# Designing a small protein against the strands of a mosquito galectin

A protein surface made of β-strands poses a two-part chemical problem. Exposed backbone amides and carbonyls need hydrogen-bond partners in the right register, while the side chains between them, some greasy and some charged, need compatible neighbours. Our target, a galectin from mosquitoes (Culicidae), offers such a surface to a 94-residue minibinder. All structures and binding outcomes here come from computation, not experiment.

Target sequence: MSKRPFTAQLPRTPEYGDEILIRGKLKSDARNFSVNFCLPRPAQVPDGQSPPHIAYHFRTIFHDDGSSAVIHNWKNSVWQAETVEENYWMVDRNEKFTLIFRFHEEVFKVFAEDTQHTPDYEFGHQLPVEAITLIELWDDIEYVEEIAFKYRNADR

Starting binder: EEEDDDIFVIITFTQKAADGKLFEVTITIELLDDNTVIVTVNDDVKEVTVTDNNIIEFDLEDEDGNKFRVIILVYLDEDDYLFLRIILPLAEEE

Here is the predicted structure of the unmutated complex.
């Protein structure tokens, strides 16, 4: 209970094509930063604990030797198998960042700075996208400057 | 299938004030019928009629006198919404 993330209840559950944008700054000495896309919390799980069901966990870690990595995971009561990739997106912790998540039919797409390029990361859907109700930002955040929801009307 | 969904956003976070203390901010945004938006930041409530581009500003002060501003941009068109920008001038320079 001593740690509280930035949380945002989504305006509605995501649909394909929707985007969530985050602008902020990590601490200059940040070691960890995570974004969680969460399903509703079961009634028996206390509010101060990590959600038991996370559709997408996007984590960036920084080591003392100057190396860093991005870790993708999901949680279904327990953490699943990690996927580790190079950190392409957070080059300088002294600079403000922009991170954009787009909900695509088969994957989450992650973009650094803008969407005028191919995604920096993708992660396959493990839990239903329509069940996601909450986004959390954890760990070594200095501040969040902006969160934006770019939600589009569905067209079928 | 073209019915408007009610949009209700709750954002809660802890932010660092200029004196280094942490304080909690809760922002609630409710889109009513056509162009009416109710925005609450902690205990401050504003109701505005939103056009294509709208900027809603809250000047807040915590118990210790630290000041910050919440700026909310709302786009109410057929394709996109932009709900929230939080600007906290807590840098050592002003």
């Amino acid at each position: 209970m001593s740690k509280r993330p930035f949380t945002a209840q989504l305006p509605r559950t995501p649909e394909y094509g929707d985007e969530i944008l985050i602008r902020g700054k990590l601490k200059s000495d940040a070691r960890n930063f995570s974004v969680n896309f969460c399903l509703p919390r079961p009634a028996q799980v206390p509010d101060g604990q990590s959600p038991p069901h996370i559709a997408y966990h996007f984590r960036t870690i920084f080591h003392d030797d100057g190396s860093s990595a991005v870790i993708h995971n999901w949680k279904n009561s327990v953490w699943q198998a990690e996927t580790v990739e190079e950190n392409y997106w957070m080059v300088d912790r002294n600079e403000k960042f922009t991170l954009i998540f787009r909900f695509h039919e088969e994957v989450f797409k992650v973009f650094a700075e803008d969407t005028q390029h191919t995604p920096d990361y993708e992660f396959g859907h493990q839990l239903p996208v329509e069940a996601i109700t909450l986004i959390e930002l954890w760990d070594d955040i200095e501040y969040v400057e902006e969160i934006a929801f770019k939600y589009r009307n569905a067209d079928r | 299938e073209e019915e408007d969904d009610d949009i209700f956003v709750i954002i809660t976070f802890t932010q660092k004030a200029a004196d280094g203390k942490l304080f909690e901010v809760t922002i609630t945004i409710e889109l009513l019928d056509d162009n009416t938006v109710i925005v609450t930041v902690n205990d401050d409530v504003k109701e505005v009629t939103v056009t294509d581009n709208n900027i809603i500003e809250f000047d807040l002060e915590d118990e210790d006198g630290n000041k910050f501003r919440v700026i909310i941009l709302v786009y109410l068109d057929e394709d996109d919404y932009l709900f929230l920008r939080i600007i906290l001038p807590l840098a050592e320079e002003e």

At the outset, the binder's first strand forms backbone hydrogen bonds with the target's Thr7 and Gln9 and lays side chains against its Phe6, Ala8 and Pro11. On the binder's seventh strand, Arg85 forms a salt bridge with target Glu146.

Each trial changes binder residues in the working design, the best version so far, and is compared with it.

## Trial 1: Phe83→Ile

Phe83, on strand 7, only grazes the target's Phe149. With isoleucine in its place, predicted affinity increases, and this becomes the working design.

Ile83 rests against target Lys150. Lysine has a long hydrocarbon stem that can meet a nonpolar partner, and the compact, strand-favoring isoleucine probably suits it better than the ring does.

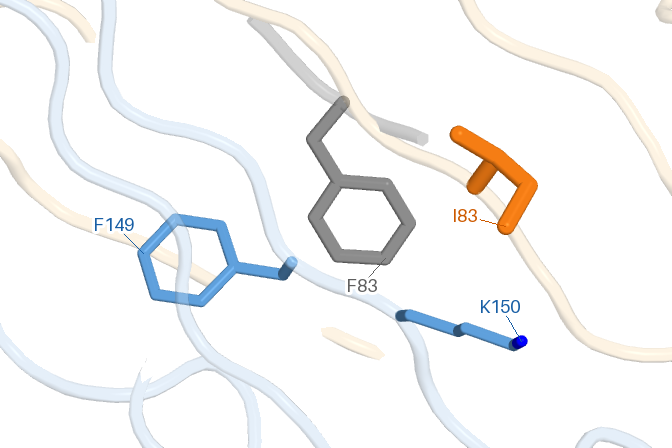
Phe83→Ile near target Phe149 and Lys150, with the old binder overlaid on the new pose, the old side chain gray, the new one orange and target residues blue. The close-ups each come from a single predicted structure, whose polar contacts are dashed; only those that persist from model to model count as bonds in the text.

## Trial 2: Asp80→Ser and Leu90→Asn

Asp80, on strand 7, shares a backbone hydrogen bond with target Asn153, while Leu90, in a loop, lies against target Tyr143 and Glu145. Predicted affinity is about the same, so neither change is kept.

Ser80 preserves the bond, which needs no particular side chain. Asn90 touches Tyr143 but not Glu145, and binder Ile86 gains contact with target Phe149. These small differences may offset one another.

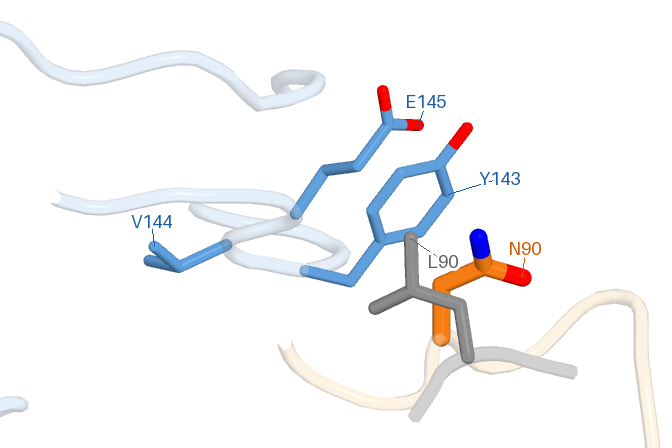
Leu90→Asn beside target Tyr143, Val144 and Glu145.

## Trial 3: Leu82→Phe and Ile87→Leu

Both sit on strand 7, where Leu82 bonds backbone to backbone with target Tyr151 and Ile87 touches target Glu146. The pair leaves predicted affinity essentially unchanged and is dropped.

Both new residues keep those contacts. Binder Asp77 gains a salt bridge with target Lys150, but binder Ile7 and Leu88 lose their contacts with target Pro11 and Val144, respectively, which may cancel the benefit.

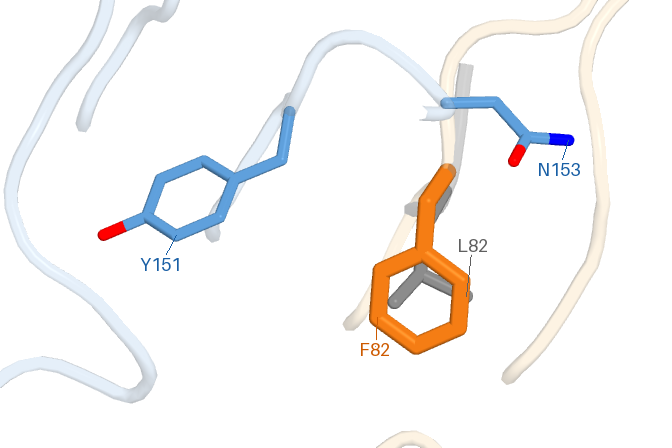
Leu82→Phe with target Tyr151 and Asn153.

## Trial 4: Phe8→Lys and Thr14→Gln

On strand 1, Phe8 brushes the target's Gln9, Leu10 and Pro11, and Thr14 has no lasting contact. Predicted affinity is higher, and both changes enter the working design.

Lys8 is as loosely engaged as its predecessor. Gln14 hydrogen-bonds to the backbone of target Ser2 and Arg4 and leans on Arg4, while binder Ile86 meets target Phe149. Glutamine's longer reach is a plausible explanation, but neither change is tested alone.

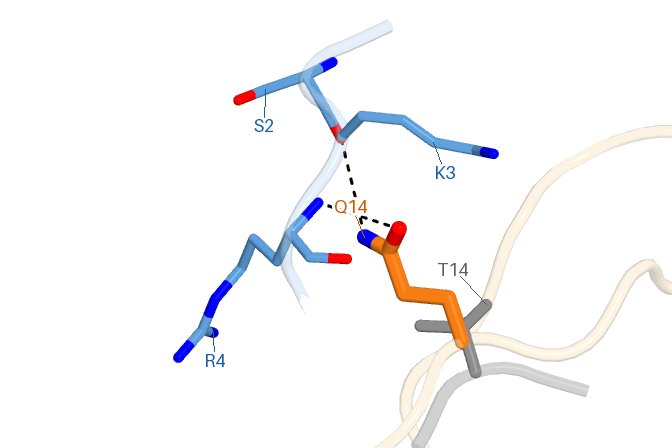
Thr14→Gln beside target Ser2, Lys3 and Arg4.

## Trial 5: Leu76→Asn, Asp80→Gln, Leu88→Asp and Leu90→Gln

Leu76, on strand 6, and Asp80 lightly touch target Asn153, with Asp80 also near target Arg156. Leu88, on strand 7, contacts the target's Phe6 and Val144 and bonds to its Glu145 backbone. Leu90 lies against target Tyr143 and Glu145. Predicted affinity decreases sharply, and all four are discarded.

Positions 76, 88 and 90 disengage, and Gln80 just skims target Tyr151. Binder residues 82 and 84 lose their backbone bonds to target Tyr151 and Phe149, and binder Arg85 leaves target Ala8's neighbouring strand at Ala148. Asp88 is a likely culprit, since it puts a charge where a nonpolar patch was covered, though the other changes may contribute.

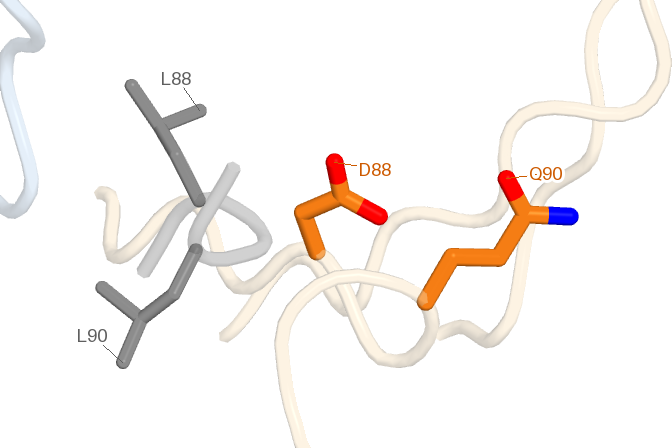
Leu88→Asp and Leu90→Gln, with the old binder overlaid on the new pose and no target residue close enough to draw.

## Trial 6: Leu84→Ile

Leu84, on strand 7, meets target Phe149 through both its side chain and a backbone hydrogen bond. The swap makes no real difference to predicted affinity and is not kept.

Ile84 retains both interactions and reaches target Pro11, while binder Ile11 gains Phe149. However, binder Gln14 lets go of target Arg4, so the result may be an even trade.

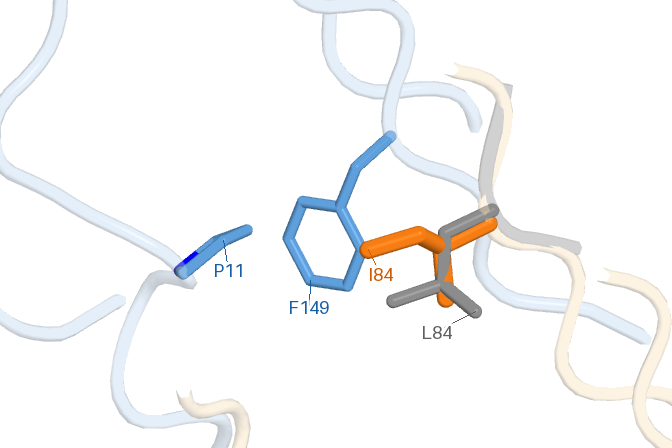
Leu84→Ile next to target Pro11 and Phe149.

## Trial 7: Asp80→Gln

Asp80 makes only glancing contact with the target's Asn153 and Arg156. Predicted affinity holds steady, and aspartate stays.

Gln80 still brushes Asn153. The negative charge seems to contribute little, and this change alone does not reproduce the drop in trial 5.

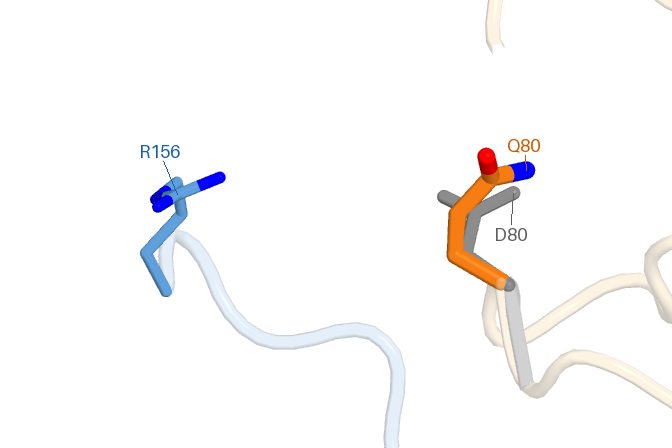
Asp80→Gln near target Arg156.

## Trial 8: Ile11→Leu and Leu82→Lys

Ile11, on strand 1, sits against target Phe6 and Ala8, and Leu82 has its backbone bond with target Tyr151. Predicted affinity is lower, so the pair is set aside.

The new residues keep those contacts, with Leu11 adding target Ile147 and Lys82 adding target Asn153. Binder Gln14, though, loses its bonds to target Ser2 and Arg4. That loss may matter, as may placing lysine near the target's positively charged tail.

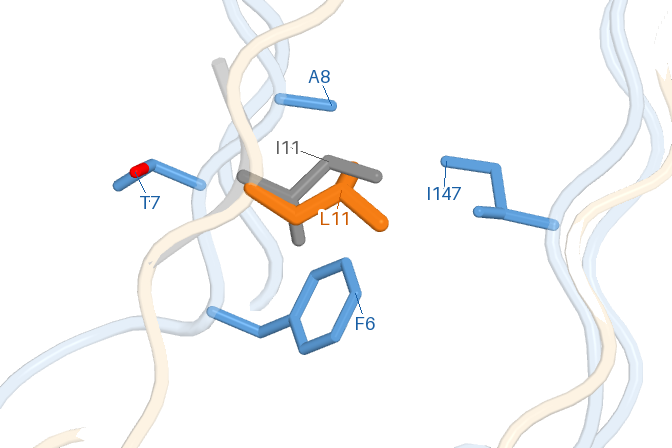
Ile11→Leu among target Phe6, Thr7, Ala8 and Ile147.

## Trial 9: Ile11→Leu and Arg85→Glu

Ile11 again starts against target Phe6 and Ala8. Arg85 forms a salt bridge with the target's Glu146 and touches its Ala148, but also sits near its like-charged Arg23. Predicted affinity barely moves, and neither change is adopted.

Leu11 trades Phe6 for target Ile147. Glu85 keeps Ala148 but now faces a like charge in Glu146. With both charges nearby on the target, either sign at position 85 may be a compromise.

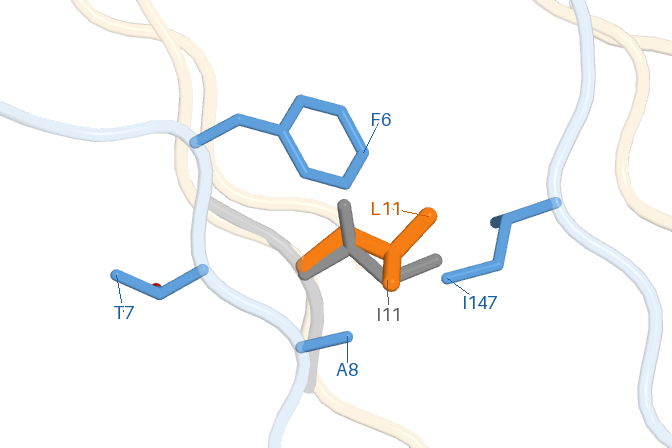
Ile11→Leu, made alongside Arg85→Glu, with target Phe6, Ala8 and Ile147.

## Trial 10: Thr12→Val, Asp79→Tyr, Leu84→Trp and Ile87→Phe

The backbone of Thr12, on strand 1, bonds to target Thr7, and that of loop residue Asp79 to target Arg156. Leu84 engages target Phe149, and Ile87 touches target Glu146. Together the changes leave predicted affinity level, and none is kept.

Tyr79 loses its bond, while binder Asp80 gains one to target Asn153. The other three keep their contacts, and Trp84 adds target Pro11. There appears to be room for large rings at 84 and 87, without an evident reward.

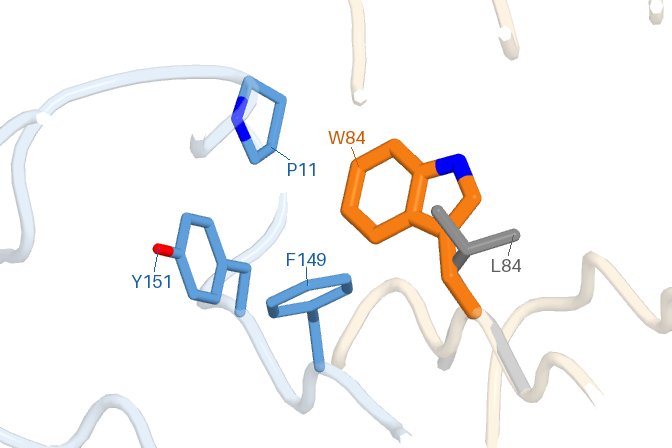
Leu84→Trp beside target Pro11, Phe149 and Tyr151.

## Trial 11: Ile11→Leu

This time Ile11, the neighbour of target Phe6 and Ala8, changes alone. Predicted affinity is much as before, so isoleucine remains.

Leu11 keeps both partners and adds target Ile147, suggesting that either isomer suits this nonpolar patch. The decline in trial 8 therefore points to Lys82, alone or in combination with Leu11.

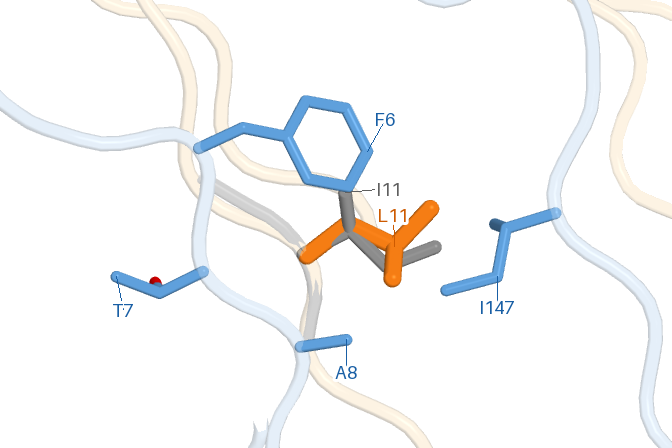
Ile11→Leu on its own, with target Phe6, Ala8 and Ile147.

## Trial 12: Glu24→Asp, Tyr81→Phe, Leu84→Ile and Leu88→Ile

Glu24, on strand 2, forms a salt bridge with target Arg4. On strand 7, Tyr81 lies across the target's Lys150, Tyr151 and Arg152, Leu84 engages its Phe149, and Leu88 meets its Phe6, Val144 and Glu145 backbone. Predicted affinity increases, and all four changes are carried forward.

Asp24 and Phe81 preserve their contacts. Ile84 adds target Pro11, and binder Ile11 reaches Phe149. Ile88 gives up only Val144, and binder Gln14 loses its bond to target Ser2. Isoleucine's preference for strands may help, but Ile84 alone was neutral in trial 6, and no single change can take the credit.

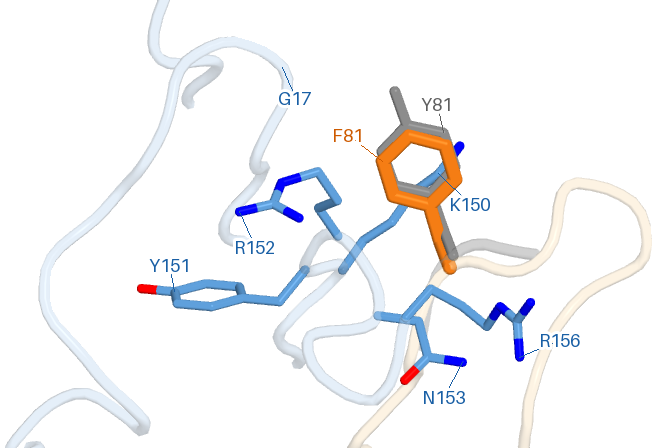
Tyr81→Phe near target Lys150, Tyr151 and Arg152.

## Trial 13: Lys8→Tyr, Asp24→Glu, Asp80→Val and Ile88→Tyr

Lys8 now has a backbone bond with target Pro11, Asp24 pairs with target Arg4, and Asp80 skims target Asn153 and Arg156. Ile88 touches the target's Phe6 and bonds to its Glu145 backbone. Predicted affinity is far lower, and the working design stands.

The binder shifts position. Glu24 keeps the salt bridge, but Tyr8 loses its backbone bond and Val80 drifts toward target Phe149 and Lys150. Tyr88 moves to target Tyr143 and Val144, while binder Phe81 leaves target Lys150 and Arg152 for Pro11 and Phe149. A bulky ring at 88 may push the strand out of register, though that change is not isolated.

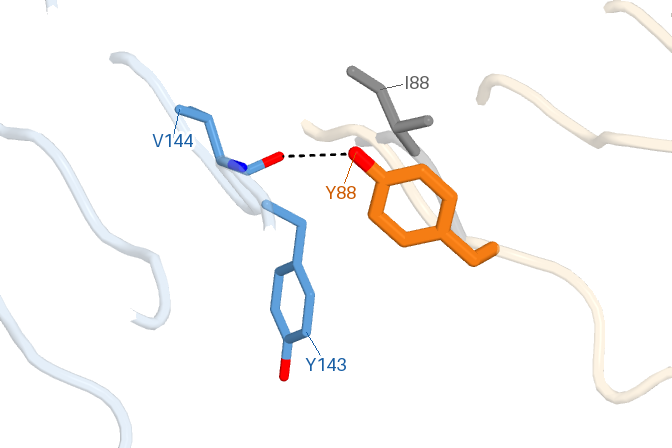
Ile88→Tyr with target Tyr143 and Val144, the old binder overlaid on the new pose.

## Trial 14: Asp5→Lys

Asp5 lies in a loop with no persistent target contact. Reversing its charge has no clear effect on predicted affinity, and the change is dropped.

Lys5 finds no partner either, which probably explains the indifference.

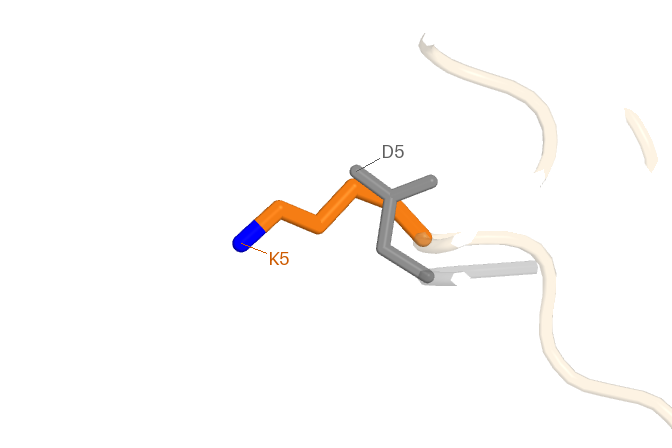
Asp5→Lys, with no target residue near enough to draw.

## Trial 15: Asp5→Lys and Thr12→Gln

Asp5 is free of the target, whereas Thr12 shares a backbone bond with target Thr7. Predicted affinity is again similar, and both original residues stay.

Lys5 remains unengaged. Gln12 keeps the bond, as valine did, so position 12 seems to work mainly through its backbone.

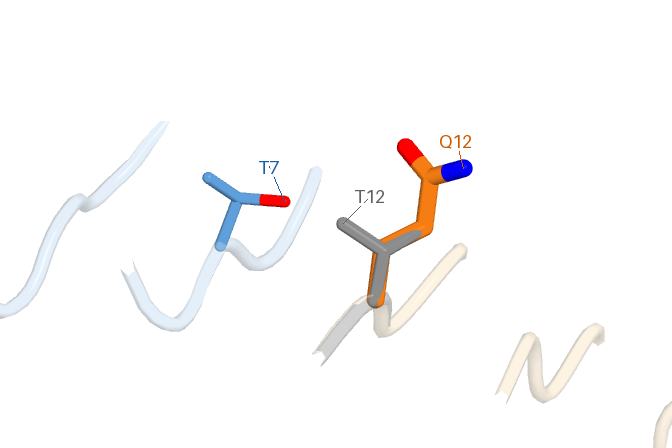
Thr12→Gln opposite target Thr7.

## Trial 16: Ile83→Leu

Ile83 rests against target Lys150. Leucine gives comparable predicted affinity and is not adopted.

Leu83 makes the same contact. Its aliphatic character and size therefore seem more important here than where the side chain branches.

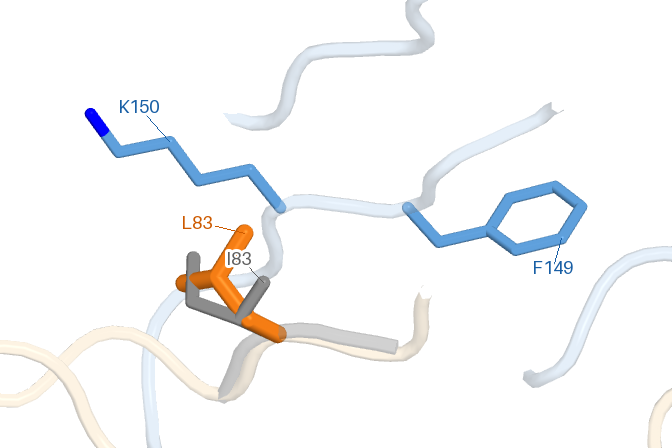
Ile83→Leu beside target Phe149 and Lys150.

## Trial 17: Asp80→Gly

Asp80 is in light contact with target Asn153 and Arg156. Removing its side chain leaves predicted affinity about where it was, and the working design is unchanged.

Gly80 still grazes Asn153, further evidence that the side chain here does little.

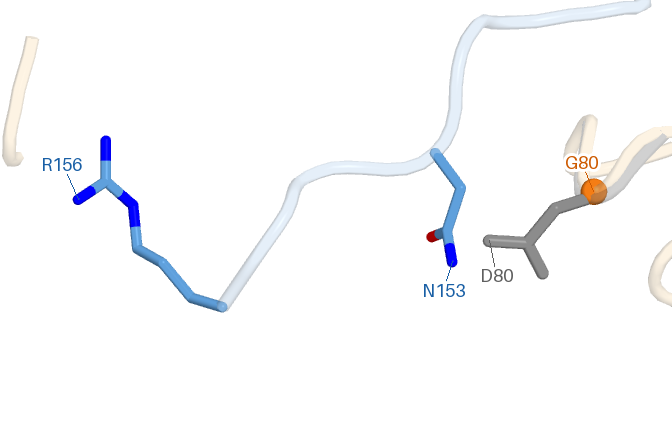
Asp80→Gly near target Asn153 and Arg156.

## Trial 18: Glu3→Gly

Glu3, in the binder's opening loop, has no regular partner on the target. Predicted affinity shows no meaningful change, so glutamate is retained.

Gly3 is equally detached, and this position appears to lie outside the interface.

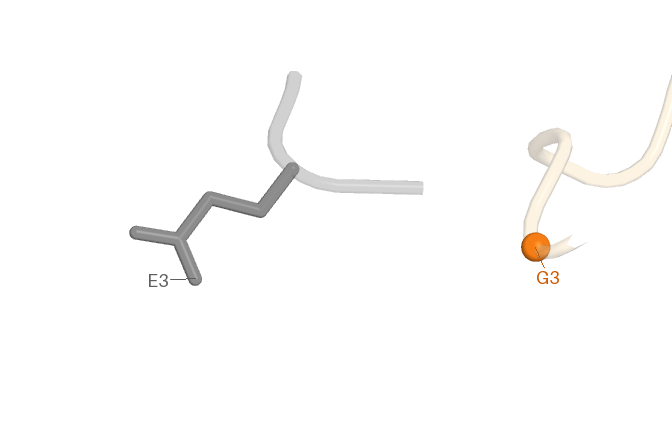
Glu3→Gly, with the old binder overlaid on the new pose and no target residue within drawing range.

## The resulting design

The best design is the one from trial 12, carrying Phe8→Lys, Thr14→Gln, Glu24→Asp, Tyr81→Phe, Phe83→Ile, Leu84→Ile and Leu88→Ile. Its predicted affinity is far higher than the starting binder's, and its interface is modelled with confidence.

Final binder: EEEDDDIKVIITFQQKAADGKLFDVTITIELLDDNTVIVTVNDDVKEVTVTDNNIIEFDLEDEDGNKFRVIILVYLDEDDFLIIRIIIPLAEEE

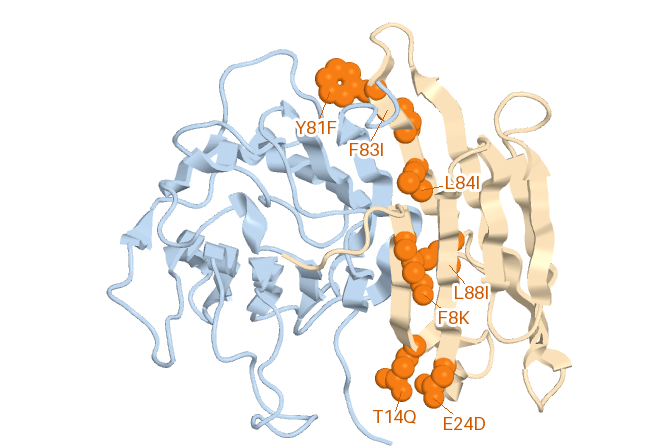
The final complex, with the target pale blue, the binder pale orange and side chains that differ from the start shown as orange spheres.

## What this target wants

The predictions favor two binder strands held in register. Binder positions 8, 10 and 12 make backbone bonds to target Pro11, Gln9 and Thr7. Positions 82, 84, 86 and 88 do the same with target Tyr151, Phe149, Ile147 and Glu145.

Around those bonds, the models favor nonpolar side chains. Binder Ile7, Val9, Ile11, Phe13, Ile84, Ile86 and Ile88 together cover the target's Phe6, Ala8, Pro11, Ile147 and Phe149. Isoleucine or leucine suits binder position 83 against target Lys150, and an aromatic ring at 81 spans target Lys150 to Arg152.

An acidic residue at binder position 24 pairs with target Arg4. The salt bridge from binder Arg85 appears dispensable, and Gln14's bonds are not a steady feature of the final model. Binder positions 3, 5, 12 and 80 tolerate varied side chains.

The predictions argue against lysine at 82 and against aspartate or tyrosine at 88, although each was tried only alongside other changes. Above all, they disfavor combinations that loosen or displace strand 7, which accompanies both of the large falls in predicted affinity.